Client: My target is a PadR-like family transcriptional regulator, and the site spans helices, strands and the loops between them. The binder is a nanobody.

Target: MRNEMIKGYIDAIILSILQNGDAYGYEITKIVNASTEGAFELKEGTLYPALKRLEANGFIEGYWDERDAGPRRRYYRITEEGQGKLARNKESWVRNTHIINQFLGGLGHGQGGPLSEPNT

Starting nanobody: QVQLQESGGGLVQPGGSLRLSCAASGFIFSWRRMYWVRQAPEKGLEWVSTIEAFDGATMYKDSVKGRFTVSRDNAKNTLYLQMNSLKPEDAAQYYCATKGGRGAPPEYRGQGTQVTVSS

Folding the sequences together gives this model.
């Protein structure tokens, strides 16, 4: 799938979404679809293994919302440990993109950093 | 940090109308399911209405269905509650709310706005 690189970061993406607020599975998929303008569709086969992994590692916790009308929904919230993990993921991303940009940077992405060719 | 600020409350006669607003900041409002809840003196917090983030689906407590309309403007980060045909039993402190983040109860709300219904 063209989405294999994004799948490698799905845990960090989920933590970033839950840092914004608690959500259940359907909302998480909608947020991903909206944030990528449909370029990446997060499917249940990727979502729920990631949620299980994050919960098992203590980075999120699930709970049932008994106040909603209709079927109960399992909400997730980010834990203090999950906030720390997300922070480390962000730091690693900055380092990794800096390294990669030494070789691939300059394809019109330079924001006040490396020189871009004039008039190109 | 999540911030919710309600406004638009006031004194109204039975059968009157009010429009409540809730200004949201500190989070991505368009991702969040939003609620209206209320609390009358010496009573617990009571759910009033829900609006979903993406499909715009709405739900209402039976006693307000047909009289209250919840809406949102994602461009303005604002939640609304249009309250028509107000009754004395609707008098309460009204809060907008969303599911909580780290370290909070599952629900987060603002300071509220007072709705008073009297002749």

Consultant: Structures and outcomes here are computed rather than measured, with each effect judged by comparing predicted interfaces. Numbering is sequential along each chain, without an antibody scheme. Each trial is compared with the parent sequence, the best design so far.

Client: What does W31V/P105Q do, in CDR1 and CDR3?

Consultant: Predicted affinity decreases. Trp31 rests against target Ile17, Asn20 and Ile31, while Pro105 has no stable contact. The variant cannot be placed reliably, but valine may be too small to cover that largely hydrophobic patch.

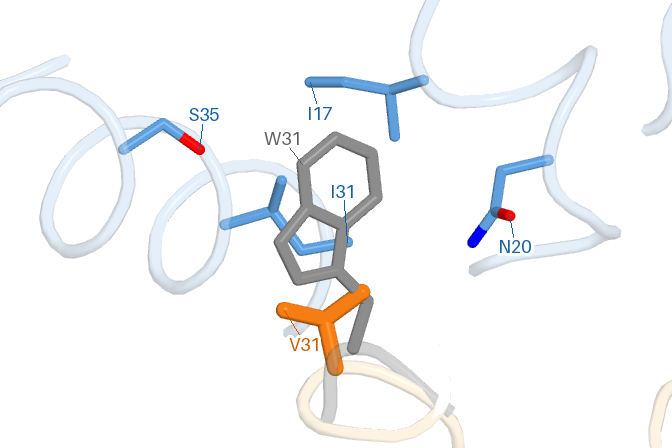
W31V overlaid on the parent's pose near target Ile17, Asn20 and Ile31, with the old side chain gray, the new orange and target residues blue. Here and below, any dashes link polar atoms that lie close in one sampled model; the text follows the consensus of the predictions, so the two can differ.

Client: And R33N/K99Y/R102S, in the same loops?

Consultant: It is expected to hurt. Arg33 and Lys99 form salt bridges with target Asp68 and Asp65 respectively, while Arg102 has no regular partner. The new pose is uncertain; removing positive charges beside those aspartates is a plausible cause.

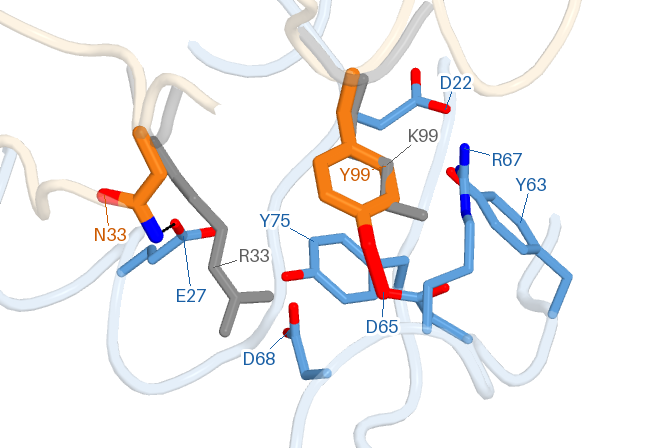
K99Y and R33N near target Asp65, Asp68 and Tyr75.

Client: What about R102L/E107Y in CDR3?

Consultant: The pair is predicted to be tolerated, without gain. Neither original residue holds the target steadily. Leu102 only grazes target Gln19 and Gln83, and Tyr107 finds no partner.

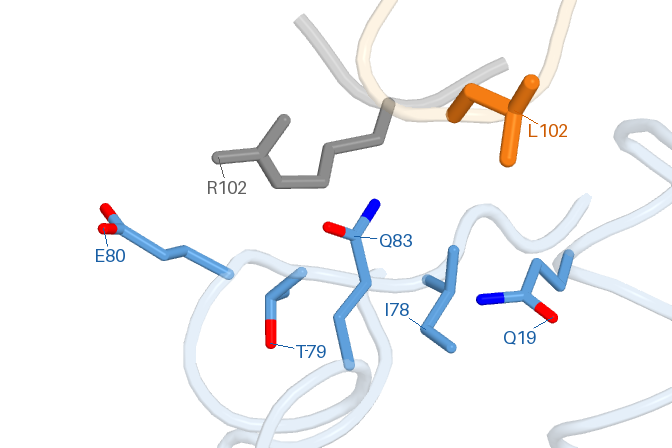
R102L near target Gln19 and Gln83.

Client: How does W31S/R33E/F54V fare, across CDR1 and CDR2?

Consultant: The modelled interaction gets weaker, with no dependable pose. Phe54 normally lies against target Lys30 and Ile31. Shrinking both aromatics probably sacrifices packing, and Glu33 may repel target Asp68.

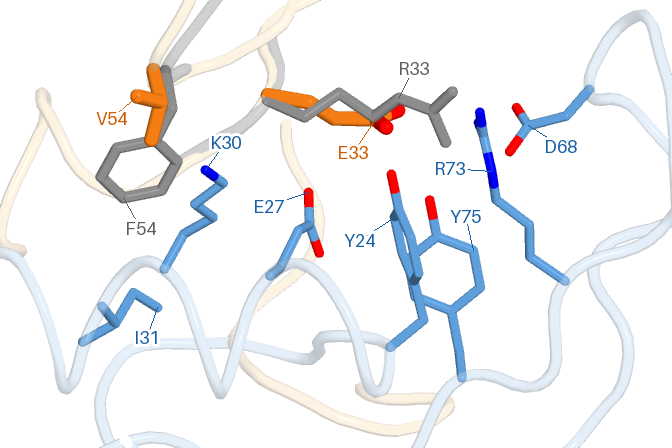
R33E and F54V on the parent's pose, near target Lys30, Ile31 and Asp68.

Client: And W31M/R32N/F54Q?

Consultant: The predicted effect is negative. Both rings that cover target Ile31 go, along with the arginine that hydrogen-bonds to the target's Asn20 backbone. No trustworthy pose emerges, and their separate costs are unknown.

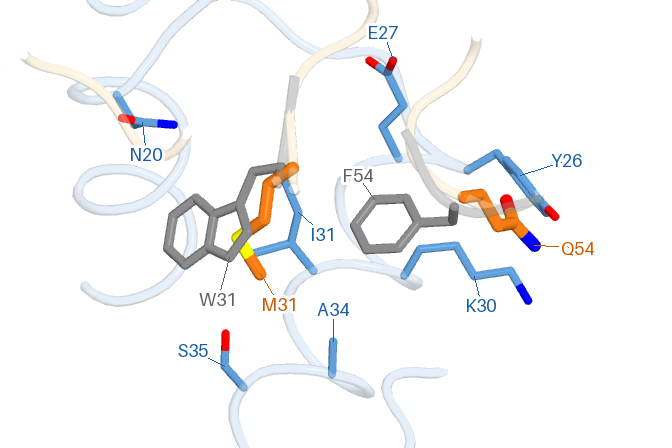
F54Q and W31M on the parent's pose, near target Asn20, Lys30 and Ile31.

Client: What follows from E52R/K99I/G100M, in CDR2 and CDR3?

Consultant: Predicted affinity increases, and this becomes the parent sequence. The pose shifts: Ile99 meets target Arg67, where lysine brings a like charge, and Met100 makes a backbone hydrogen bond with target Asp22. These changes may outweigh losing the salt bridges from Lys99 to target Asp65 and from Glu52 to target Arg73.

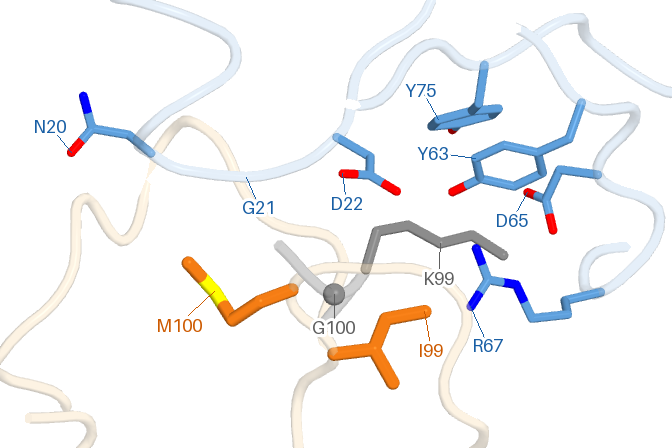
K99I and G100M near target Asp22, Asp65 and Arg67.

Client: What about M100G/R102Y?

Consultant: It is expected to help, and both edits carry forward. Arg102 leans on target Tyr63, whereas Tyr102, in a shifted pose, lies against target Ile78, Glu80 and Gln83. Binder Tyr35 also gains a hydrogen bond to target Asp65. The ring's broader packing may help offset the backbone bond lost at position 100.

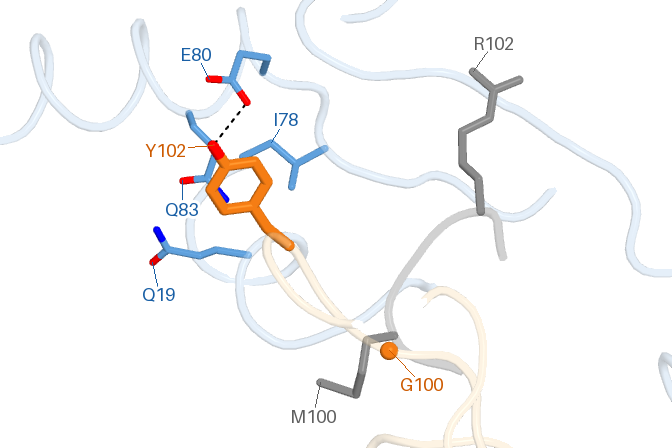
R102Y and M100G near target Ile78, Glu80 and Gln83, with the old binder laid onto the new pose.

Client: And M59Y/I99P, in CDR2 and CDR3?

Consultant: Predicted affinity stays about level, so the parent sequence stands. Position 59 trades target Asp68 for Gly70 while keeping Ala69. In this pose, position 99 only brushes the target with either side chain.

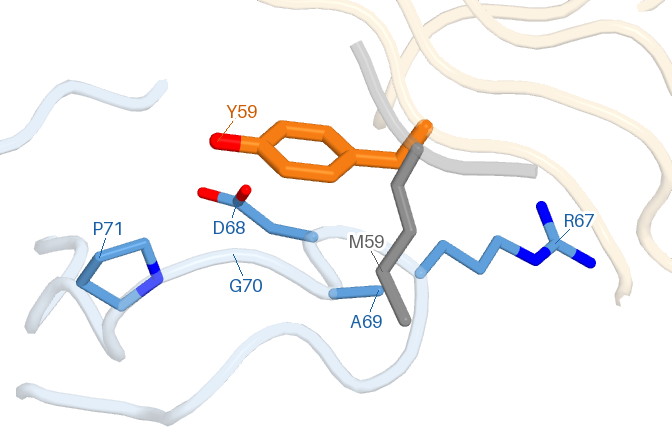
M59Y near target Asp68, Ala69 and Gly70.

Client: How does the trial with R33Y/G101S/Y102R go?

Consultant: It is predicted to be very damaging, leaving no reliable pose. Gly101 hardly touches the target, so likelier causes are losing Tyr102's packing and Arg33's bonds to target Tyr63 and Asp65.

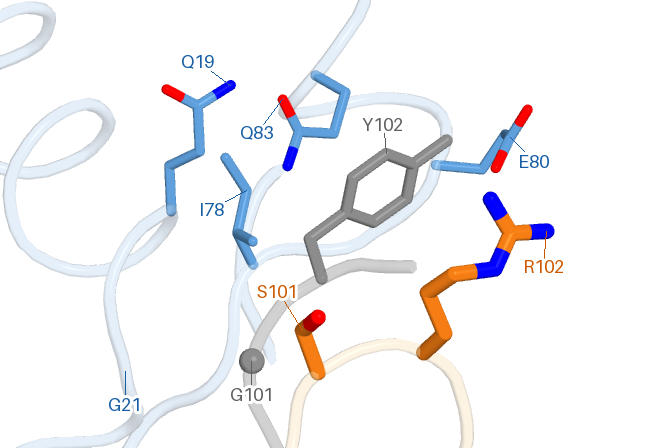
Y102R and G101S on the parent's pose, near target Gln19, Ile78 and Glu80.

Client: What does R52E/P106R do?

Consultant: The modelled interaction gets stronger, giving a new parent sequence. Arg52 pairs with target Asp68 but sits beside the target's positive Arg73. As the pose shifts, Glu52 forms a salt bridge with that arginine and a hydrogen bond with target Tyr24, while binder Arg33 takes over the aspartate. In CDR3, Arg106 reaches target Tyr63, where proline has no lasting contact. Better charge matching and added packing may both contribute.

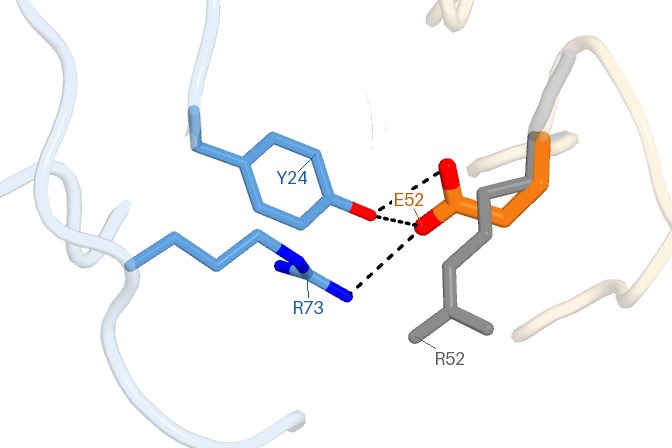
R52E near target Tyr24 and Arg73, with the old binder laid onto the new pose.

Client: And M59L/G101H?

Consultant: The predicted effect is neutral, and neither edit is kept. Leu59, like methionine, rests on the target loop around Ala69. Position 101 bonds to target Arg77 through its backbone, which histidine can also supply.

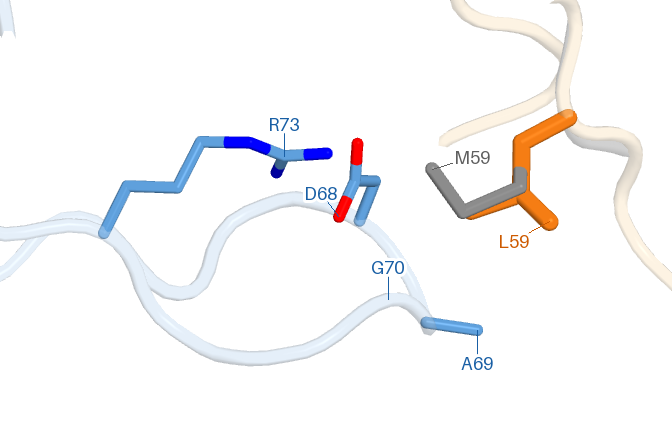
M59L near target Asp68, Ala69 and Gly70.

Client: What about E52Q/Y102F?

Consultant: Predicted affinity decreases sharply. Phe102 keeps tyrosine's packing partners, but Gln52 loses the bonds to target Arg73 and Tyr24. That points to the missing negative charge, although this trial does not isolate it.

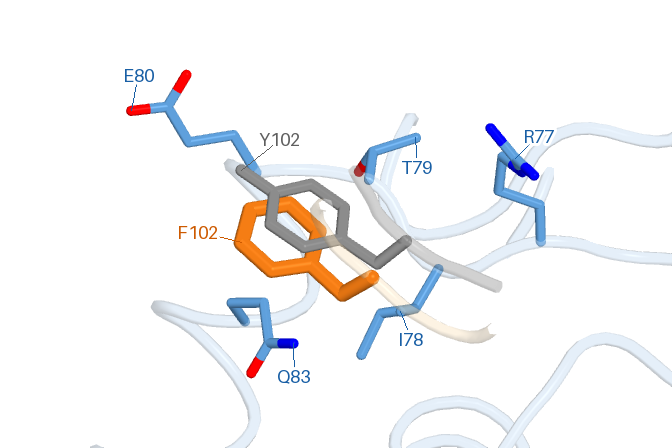
Y102F near target Ile78, Thr79, Glu80 and Gln83.

Client: How about W31H/T50H, in CDR1 and CDR2?

Consultant: This is expected to hurt badly. His50 preserves threonine's hydrogen bond to target Asp68, but His31 loses target Ile17 and Asn20, retaining only Ile31. The smaller, more polar ring probably covers this patch poorly.

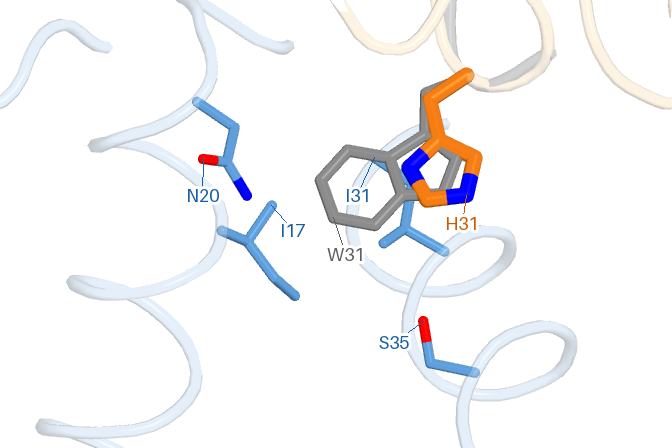
W31H near target Ile17, Asn20 and Ile31.

Client: And T50R/D55N, both in CDR2?

Consultant: The modelled interaction gets much weaker. Arg50 gains a salt bridge to target Asp68, but approaches the like charge of target Arg73, and binder Arg33 loses its own bridge to that aspartate. The binder's arginines may be competing. Asn55 also gives up Asp55's hydrogen bond to target Tyr26.

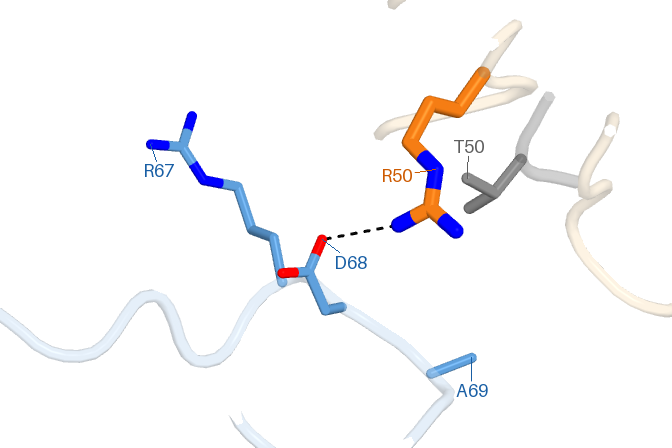
T50R near target Arg67, Asp68 and Ala69.

Client: What happens with Y35E/A104S, in CDR1 and CDR3?

Consultant: The predicted effect is strongly negative. Tyr35 hydrogen-bonds to target Asp65 and lies along target Arg67. Glu35 pairs with that arginine instead, but binder Arg33 loses its bridge to target Asp68, and position 104 its backbone bond to target Arg77. The new salt bridge apparently cannot repay those losses.

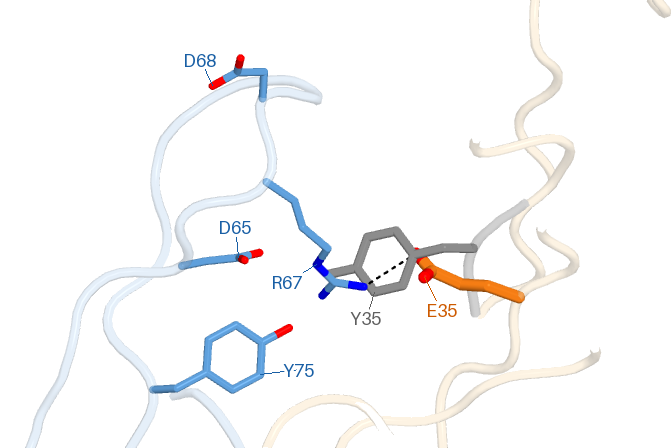
Y35E near target Asp65, Arg67 and Asp68.

Client: And R33N/F54K?

Consultant: Predicted affinity decreases greatly, and the pose is unresolved. Asparagine is probably unable to replace Arg33, whose long, charged side chain bridges target Asp65 and Asp68. Lys54 would swap aromatic packing for a like charge beside target Lys30.

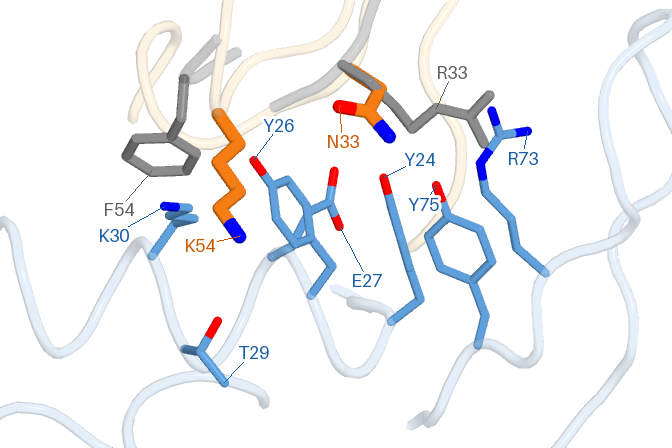
R33N and F54K on the parent's pose, near target Tyr24, Lys30 and Tyr75.

Client: What about R32G/G103H/R106Q, in CDR1 and CDR3?

Consultant: It is predicted to be damaging. Gly32 loses the bond to the target's Asn20 backbone, Gln106 leaves target Tyr63, and His103 drops a faint contact with target Arg77. Backbone bonds from binder Gly101 and Ala104 to that arginine also vanish, suggesting a change in CDR3's shape.

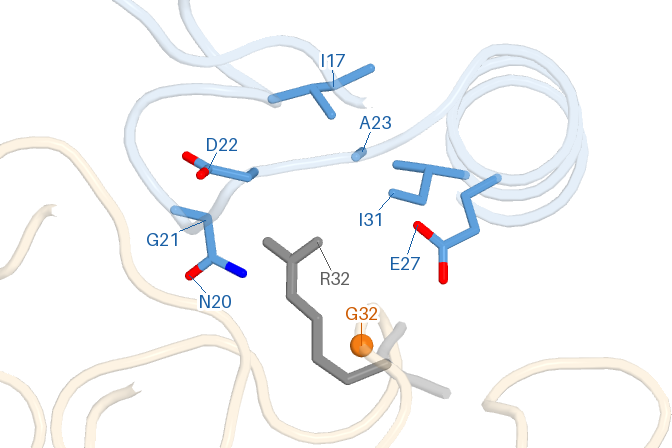
R32G near target Asn20, Gly21 and Asp22.

Client: Which design ranks best overall?

Consultant: The parent sequence produced by R52E/P106R, which differs from the start by K99I/R102Y/P106R: QVQLQESGGGLVQPGGSLRLSCAASGFIFSWRRMYWVRQAPEKGLEWVSTIEAFDGATMYKDSVKGRFTVSRDNAKNTLYLQMNSLKPEDAAQYYCATIGGYGAPREYRGQGTQVTVSS

Its modelled interaction is far stronger than the start's, with moderate confidence in the interface.

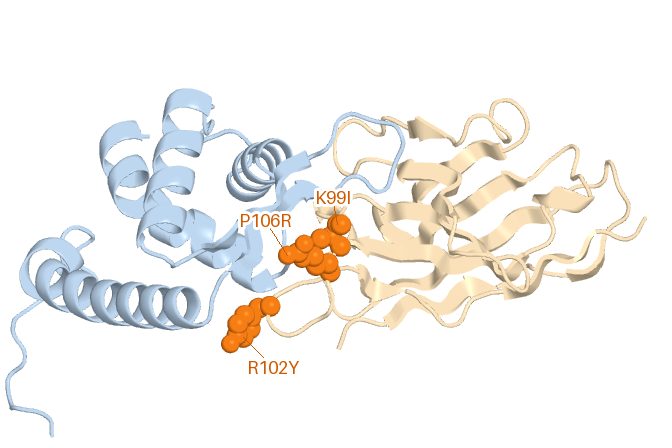
The final complex, with the target pale blue, the binder pale orange and side chains differing from the start as orange spheres.

Client: So what does this target want from a binder?

Consultant: The predictions favor large aromatics, Trp31 and Phe54, around target Ile31, with Arg32 bonding to the target's Asn20 backbone. They also favor matched charges: Arg33 for target Asp65 and Asp68, and Glu52 for target Arg73, supported by hydrogen bonds from binder Tyr35, Thr50 and Asp55.

In CDR3, they favor uncharged Ile99, a ring at 102 against target Ile78, Arg106 on target Tyr63, and a backbone able to bond with target Asp22 and Arg77. Binder positions 59 and 101 allow some variety.

Because the edits come in groups, these individual roles remain inferences. The predictions argue against shrinking the aromatics, replacing Arg33, or adding charges at 35 or 50 that disturb its salt bridges.